# Substitutions in a nanobody against a Rap1a immunity protein domain-containing protein

Target, a Rap1a immunity protein domain-containing protein from Pseudomonadota: MLVAITLSSCSVANENFIHVPEGESQRMTAENRSMTTETLLTAYMNTNVEQRRLAEMYVIGVLDSTEGESWCGFKIASPDAIQEQVYIALKKGIKKSPKKRASIVITSHLTELLPCKDTQ

Starting nanobody, numbered sequentially: QGQLVESGGGLVQPGGSLRLSCADAGDTSSVFFYAWYRQAPGKERELVARIFFDDDIQYADFVKGRFTISRDNAKSTLYLQMNSLKPEDTAMYYCAREKGLFSPYIYWGQGTRVTVSA

Predicted starting complex, target first:
Amino acid sequence: MLVAITLSSCSVANENFIHVPEGESQRMTAENRSMTTETLLTAYMNTNVEQRRLAEMYVIGVLDSTEGESWCGFKIASPDAIQEQVYIALKKGIKKSPKKRASIVITSHLTELLPCKDTQ
Amino acid sequence: QGQLVESGGGLVQPGGSLRLSCADAGDTSSVFFYAWYRQAPGKERELVARIFFDDDIQYADFVKGRFTISRDNAKSTLYLQMNSLKPEDTAMYYCAREKGLFSPYIYWGQGTRVTVSA
């Protein structure tokens, strides 16, 4: 009898946790197609080490895909300075718009601080 | 370097207090956060508290206001003030530092033992 199943138990896993898809299909879904600022910062500050490592890998991916295009800083700013600015960007972003896509918040902050010279 | 040396552990009665210290003899100009971890016999190592480069602080839920993390940048020293100690706080306490993004490894101290028993 399927009539008694009216609600998915999505709320059980909905704690601002980076969810790694498991099983045979790793397709994009409504739940995993973007990373919010609040989810990323929560994972980055999580006591769970695995959550923290997933957050760092996300950040590395954002930096790798945008440096040299949207912002330019790998040659002039130390790795530690960039990491600190990412953390600052997320803390500011969560106060303004916690549901905003984390990659946009990070990239916008870095573009303002470390613009590429050739775009000027 | 990254050499961290803890001190201040010992035997204390329930309800008592201890102050742990951790001296960082390495280069402190690039620390993202310092942290205290603990490991009880037969259990996995767990975060107790951490303090970020901007002095933002995070505590584990079990701390419940009993512990205070702090640092003295002039002395390159991290502290953990532990009050209202309980037998379940008995563990090896480790100082740690991490840079995260471009230095993924946690740098660990050797630990200091805290025993809380009547």

All structures and binding changes here are computed predictions, not laboratory measurements.

## F32R

Q: Would the F32R design bind less well than the starting nanobody?

A: No, it is predicted to bind about as well. In CDR1, Phe32 packs against target Tyr44, Gln83 and Tyr87. Arginine keeps Tyr44 and forms a salt bridge with target Glu56, but nears the target's positive Arg52, so the effects may cancel. The start remains the working design.

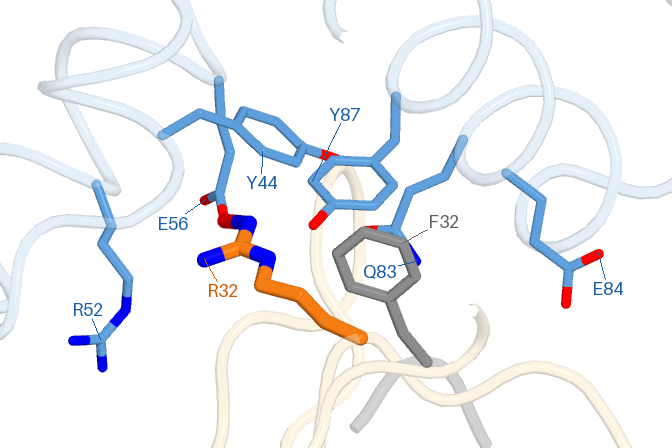
F32R near target Tyr44, Arg52 and Glu56, with the old side chain gray, the new one orange and target residues blue. Here and below, any dashes link polar atoms that lie close in one sampled model; the text follows the consensus of the predictions, so the two can differ.

## K99H

Q: In which direction does K99H shift affinity?

A: Neither; predicted affinity is about unchanged, and Lys99 stays. Both side chains at this CDR3 position only graze target Asp80 and Gln83. Binder Glu98 loses its bridge to target Arg52 without evident cost.

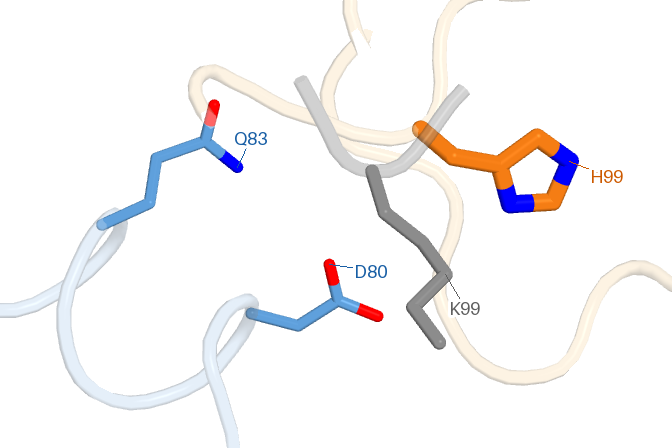
K99H beside target Asp80 and Gln83.

## D54V and G100H

Q: With D54V and G100H, does the binder hold on any differently?

A: Yes, its predicted hold weakens. Valine cannot make the salt bridge from CDR2's Asp54 to target Lys91, and histidine may crowd the spot where Gly100 brushes target Gln83. No reliable pose emerges to check either idea.

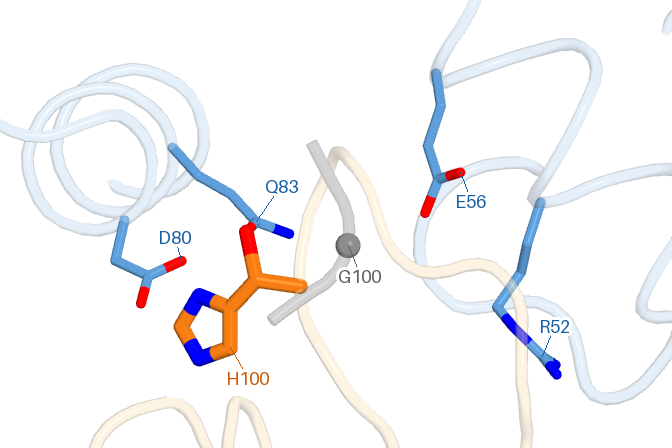
G100H near target Glu56 and Gln83.

## D54K and E98I

Q: Is the D54K, E98I design worse at binding than the working design?

A: Yes, it is predicted to be worse, with an uncertain pose. Asp54 pairs with target Lys91, and Glu98 with target Arg52 and Arg53. Reversing one charge and removing the other probably spoils both attractions.

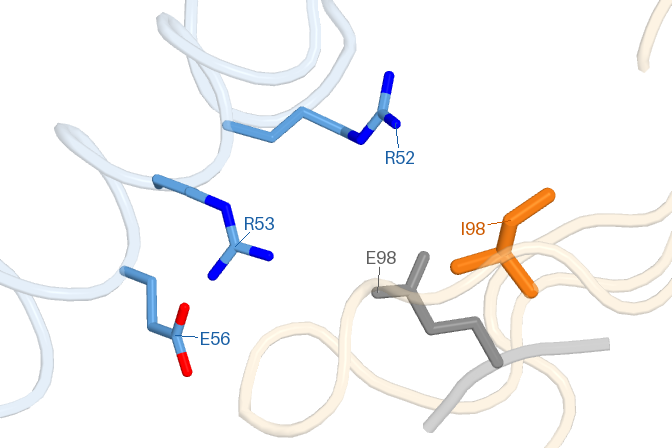
E98I near target Arg52, Arg53 and Glu56.

## F32Y

Q: What is the net effect of F32Y on binding?

A: A predicted net loss. Tyrosine adds only a hydroxyl to the ring lying against target Tyr44, Gln83 and Tyr87. That group may lack room or a partner, though the new contacts cannot be placed reliably.

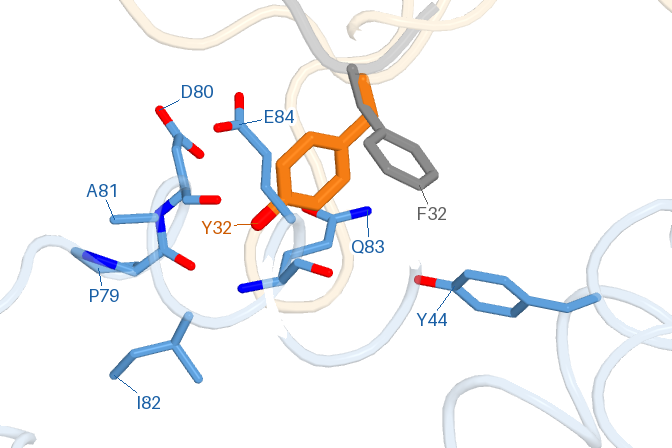
F32Y laid onto the earlier pose, near target Tyr44 and Gln83.

## F32R and F53I

Q: Is F32R with F53I an upgrade for binding?

A: Yes, a predicted upgrade, and it becomes the working design. Arg32 again bridges to target Glu56. In CDR2, Ile53 keeps phenylalanine's contacts with target Glu84 and Tyr87 but loses Ile88. The pose shifts: binder Asp54 gains a hydrogen bond to target Tyr87, while binder Ser30 loses one to target Asp80. Since F32R alone is neutral, the smaller residue at 53 seems to help, at least alongside Arg32.

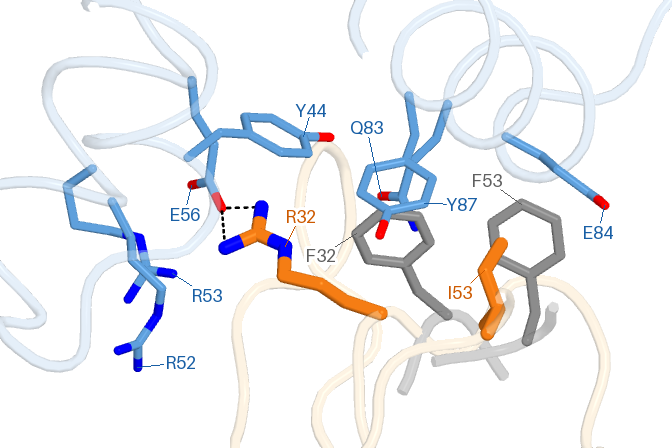
F32R and F53I among target Tyr44, Glu56, Glu84 and Tyr87.

## F33I, I53L and G100T

Q: Would a design with F33I, I53L and G100T bind less well?

A: Yes, far less well in the prediction. Beforehand, Phe33 rests on target Arg52, Ile53 meets target Glu84 and Tyr87, and Gly100 skims target Glu56 and Gln83. Without a dependable new pose, the cause stays unclear.

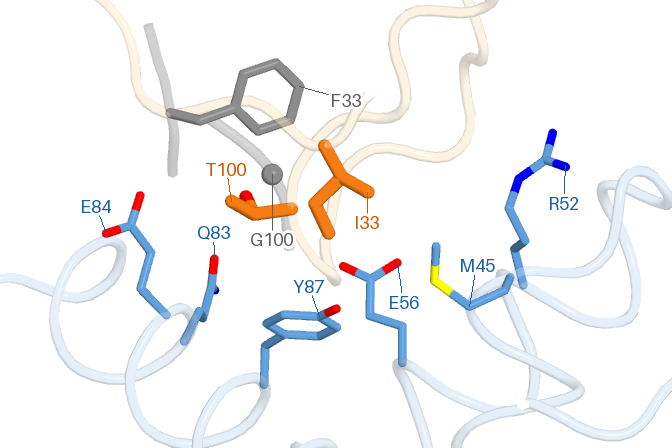
G100T and F33I near target Arg52, Glu56 and Gln83.

## F33Q and Q58N

Q: Which way do F33Q and Q58N move affinity?

A: Downward; predicted affinity drops sharply, and the pose is unresolved. Gln58 only brushes target Met45, whereas Phe33 lies against target Arg52. Aromatic rings pair well with arginine, so losing this one may matter, though neither substitution is tested alone.

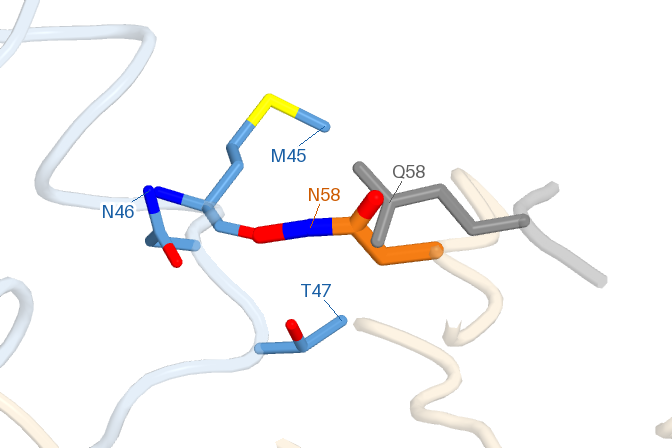
Q58N beside target Met45, Asn46 and Thr47.

## F52M and E98I

Q: If F52M and E98I are swapped in, does the binder's hold change?

A: Yes, its modelled hold is much weaker, with no trustworthy pose. The design gives up both a ring against target Met45 and Tyr87 and an acid paired with target Arg52; either loss could contribute.

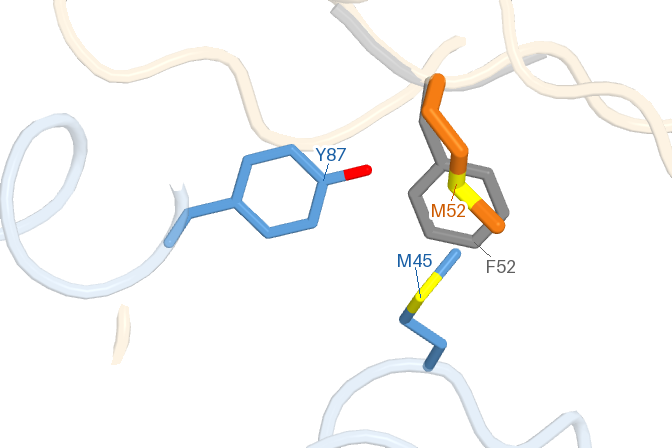
F52M laid onto the earlier pose, beside target Met45 and Tyr87.

## F102W

Q: Is the F102W design worse at binding than the working design?

A: No, it is predicted to be better, and is carried forward. In CDR3, Phe102 packs only against target Pro79, while tryptophan also reaches target Ile60, Leu63 and Ile82. The larger ring appears to cover this hydrophobic patch more fully.

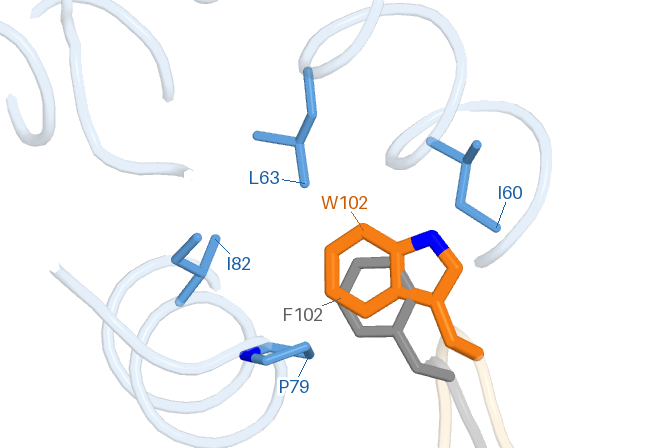
F102W among target Ile60, Leu63, Pro79 and Ile82.

## E98D

Q: What is the net effect on binding of adding E98D?

A: A large predicted loss. Glu98 bridges to target Arg52 and Arg53. Aspartate keeps the charge but is one carbon shorter, and may reach poorly from this version of the loop; its placement is uncertain.

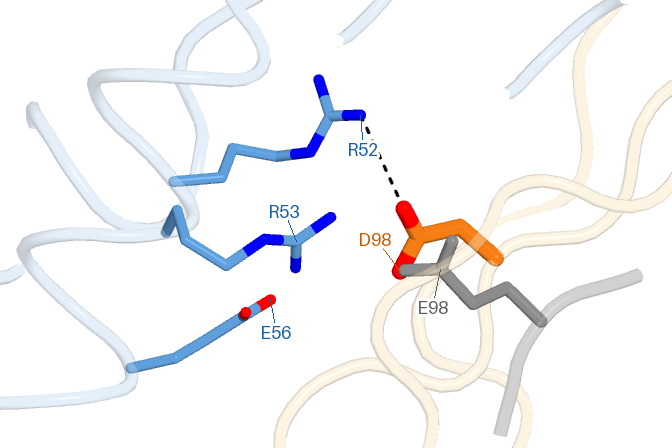
E98D near target Arg52, Arg53 and Glu56.

## R32F and I106E

Q: Is R32F with I106E an upgrade over the working design?

A: Yes, predicted binding improves, and both are kept. Restoring Phe32 trades the bridge to target Glu56 for packing on Tyr87, and removes a positive charge near target Arg52 and Arg53. In CDR3, Glu106 forms a salt bridge with that Arg52, which isoleucine hardly touches. Both substitutions plausibly suit this basic patch.

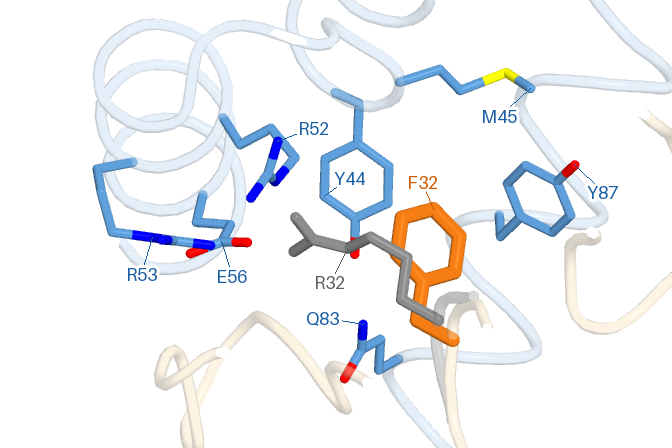
R32F near target Tyr44, Arg52, Glu56 and Tyr87.

## S30T and K99V

Q: Would the S30T, K99V design bind less well?

A: Yes, it is expected to bind far less well. Thr30 touches target Asp80 as serine does. Lys99, however, now bridges to that Asp80 and bonds through its backbone to target Gln83; valine does neither, perhaps because its branching constrains the loop. Binder Trp102 also loses target Ile82.

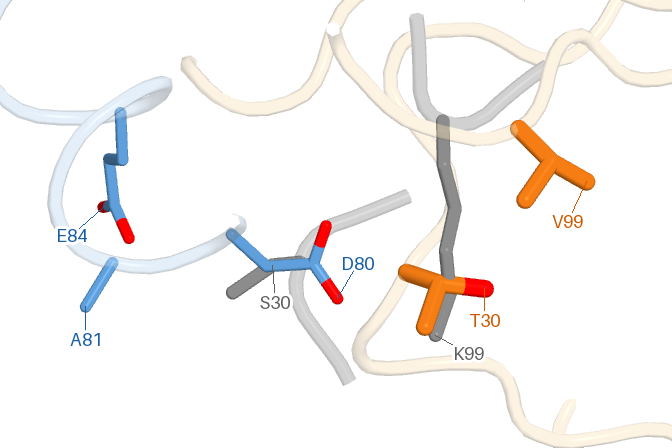
S30T and K99V near target Asp80, Ala81 and Glu84.

## E98D, K99G and Y105K

Q: In which direction do E98D, K99G and Y105K shift affinity?

A: Upward; predicted affinity rises, making this the working design. Asp98 retains the bridges to target Arg52 and Arg53. Gly99 gives up target Asp80 but keeps the backbone bond to Gln83. Lys105 grazes target Arg53, where tyrosine has no stable contact. Because E98D alone fares badly in an earlier design, context seems to matter: a flexible glycine may let the shorter acid reach.

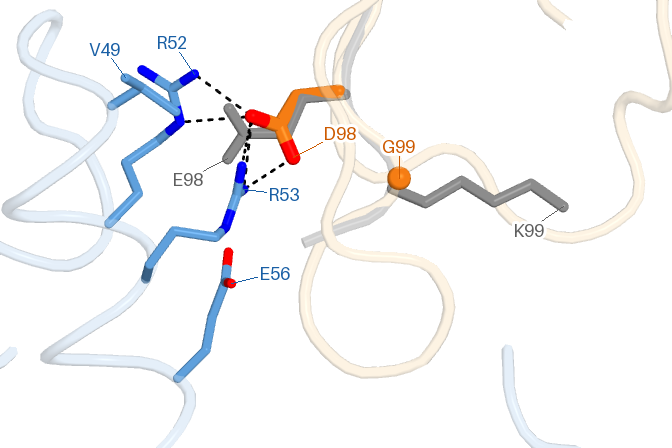
E98D and K99G near target Arg52 and Arg53, with the old binder laid onto the new pose.

## S30Y and I53H

Q: With S30Y and I53H, does the binder grip any differently?

A: Yes, its predicted grip loosens. Tyr30 packs against target Asp80 and Gln83, which serine only skims, while His53 keeps target Glu84 but loses Asp80. Despite new CDR3 contacts, binder Phe32 and Phe52 part from target Gln83 and Tyr87 respectively, which may outweigh the gains.

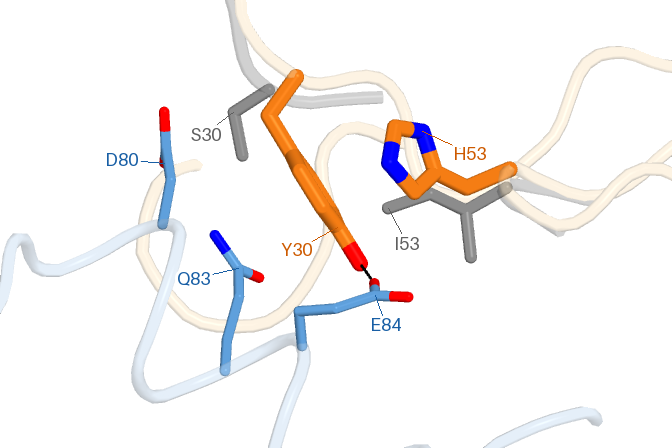
S30Y and I53H near target Asp80, Gln83 and Glu84, with the old binder laid onto the new pose.

## F52Y and D98L

Q: Is the F52Y, D98L design worse at binding?

A: Yes, far worse by prediction, with no settled pose. Leucine cannot replace Asp98's bridges to target Arg52 and Arg53, and tyrosine adds a polar group to the ring against target Met45 and Tyr87. Their effects cannot be separated.

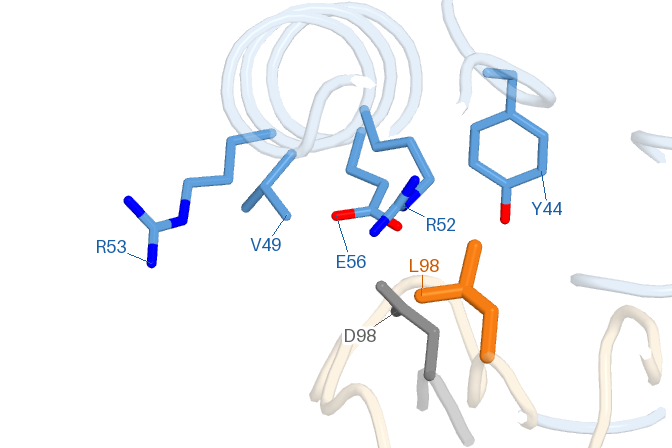
D98L near target Arg52, Arg53 and Glu56.

## F52M and D54K

Q: What net effect do F52M and D54K have on binding?

A: A computed net loss. Met52 preserves the packing against target Met45 and Tyr87. Lys54 still touches target Glu84, but loses aspartate's contact with Tyr87 and its bridge to target Lys91. The charge reversal is a plausible cause, though it is not isolated.

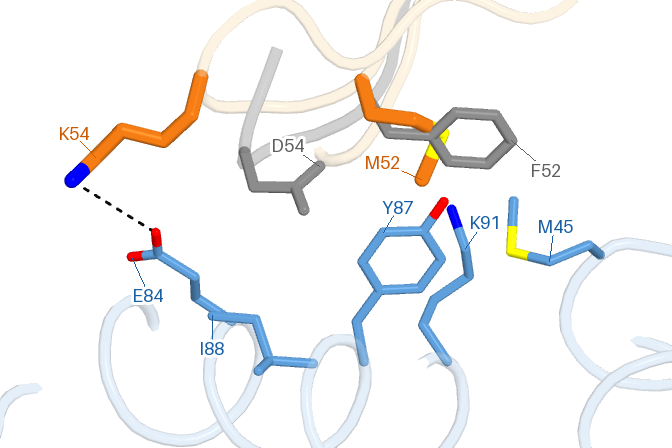
D54K and F52M near target Met45, Tyr87 and Lys91.

## F32Y and K105L

Q: Is F32Y with K105L an upgrade for binding?

A: No, it is a steep predicted downgrade, and the pose is unreliable. Phe32 sits against target Tyr44, Gln83 and Tyr87, while Lys105 scarcely meets target Arg53. The result echoes F32Y alone, though leucine may add to the loss.

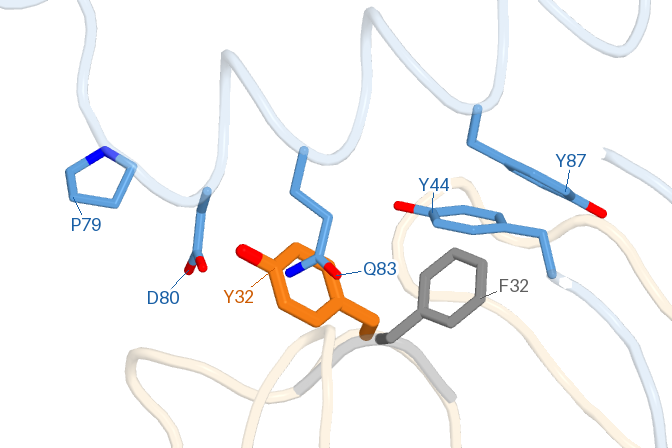
F32Y laid onto the earlier pose, near target Tyr44, Gln83 and Tyr87.

## S30T, F33R and D56S

Q: Would a design with S30T, F33R and D56S bind less well?

A: Yes, predicted binding is much weaker. Ser30 lightly touches target Asp80 and Gln83, Phe33 rests on target Arg52, and binder Asp56 bonds to target Tyr87 and Lys91. Arg33 might repel that arginine, and serine cannot form a salt bridge, but no clear pose confirms either explanation.

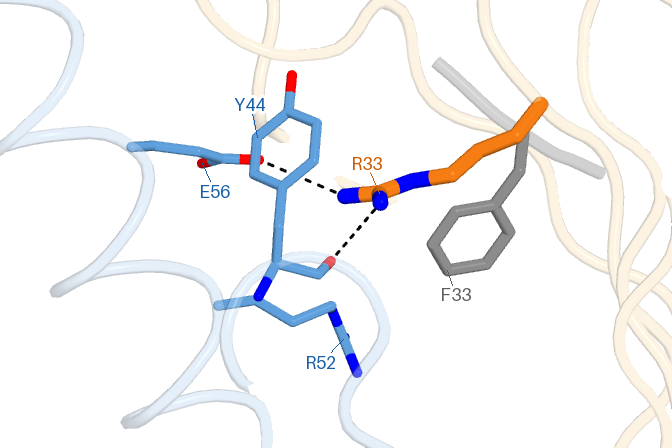
F33R near target Tyr44, Arg52 and Glu56.

## What this target wants

The best design carries F53I, E98D, K99G, F102W, Y105K and I106E. It has a confidently modelled interface and is predicted to bind far better than the start.

Its sequence: QGQLVESGGGLVQPGGSLRLSCADAGDTSSVFFYAWYRQAPGKERELVARIFIDDDIQYADFVKGRFTISRDNAKSTLYLQMNSLKPEDTAMYYCARDGGLWSPKEYWGQGTRVTVSA

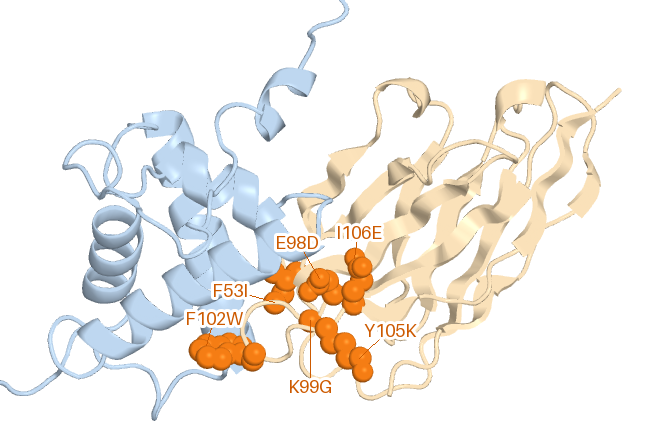
The whole final complex, with the target pale blue, the binder pale orange and side chains that differ from the start as orange spheres.

The predictions favor acids facing the target's basic residues: binder positions 98 and 106 toward target Arg52, with 98 also reaching Arg53, and binder Asp54 and Asp56 toward target Lys91.

They also favor hydrophobic packing on the target's helices. Binder Phe32 and Phe52 together cover target Tyr44, Met45 and Tyr87, Phe33 lies on target Arg52, and Ile53 fits beside target Asp80 and Glu84. In CDR3, the large Trp102 settles against target Leu63, Phe74 and Pro79. Leu101, never varied, packs against target Tyr44 and Val59, and its backbone joins that of Gly99 in bonding to target Gln83.

The predictions disfavor tyrosine at binder position 32, and accept aspartate at 98 only in a loop that also carries Gly99, Lys105 and Glu106. Designs that remove the acid at 54, 56 or 98, replace Phe33 or Phe52, or put valine at 99 also fare worse, although each of those substitutions appears only in combination.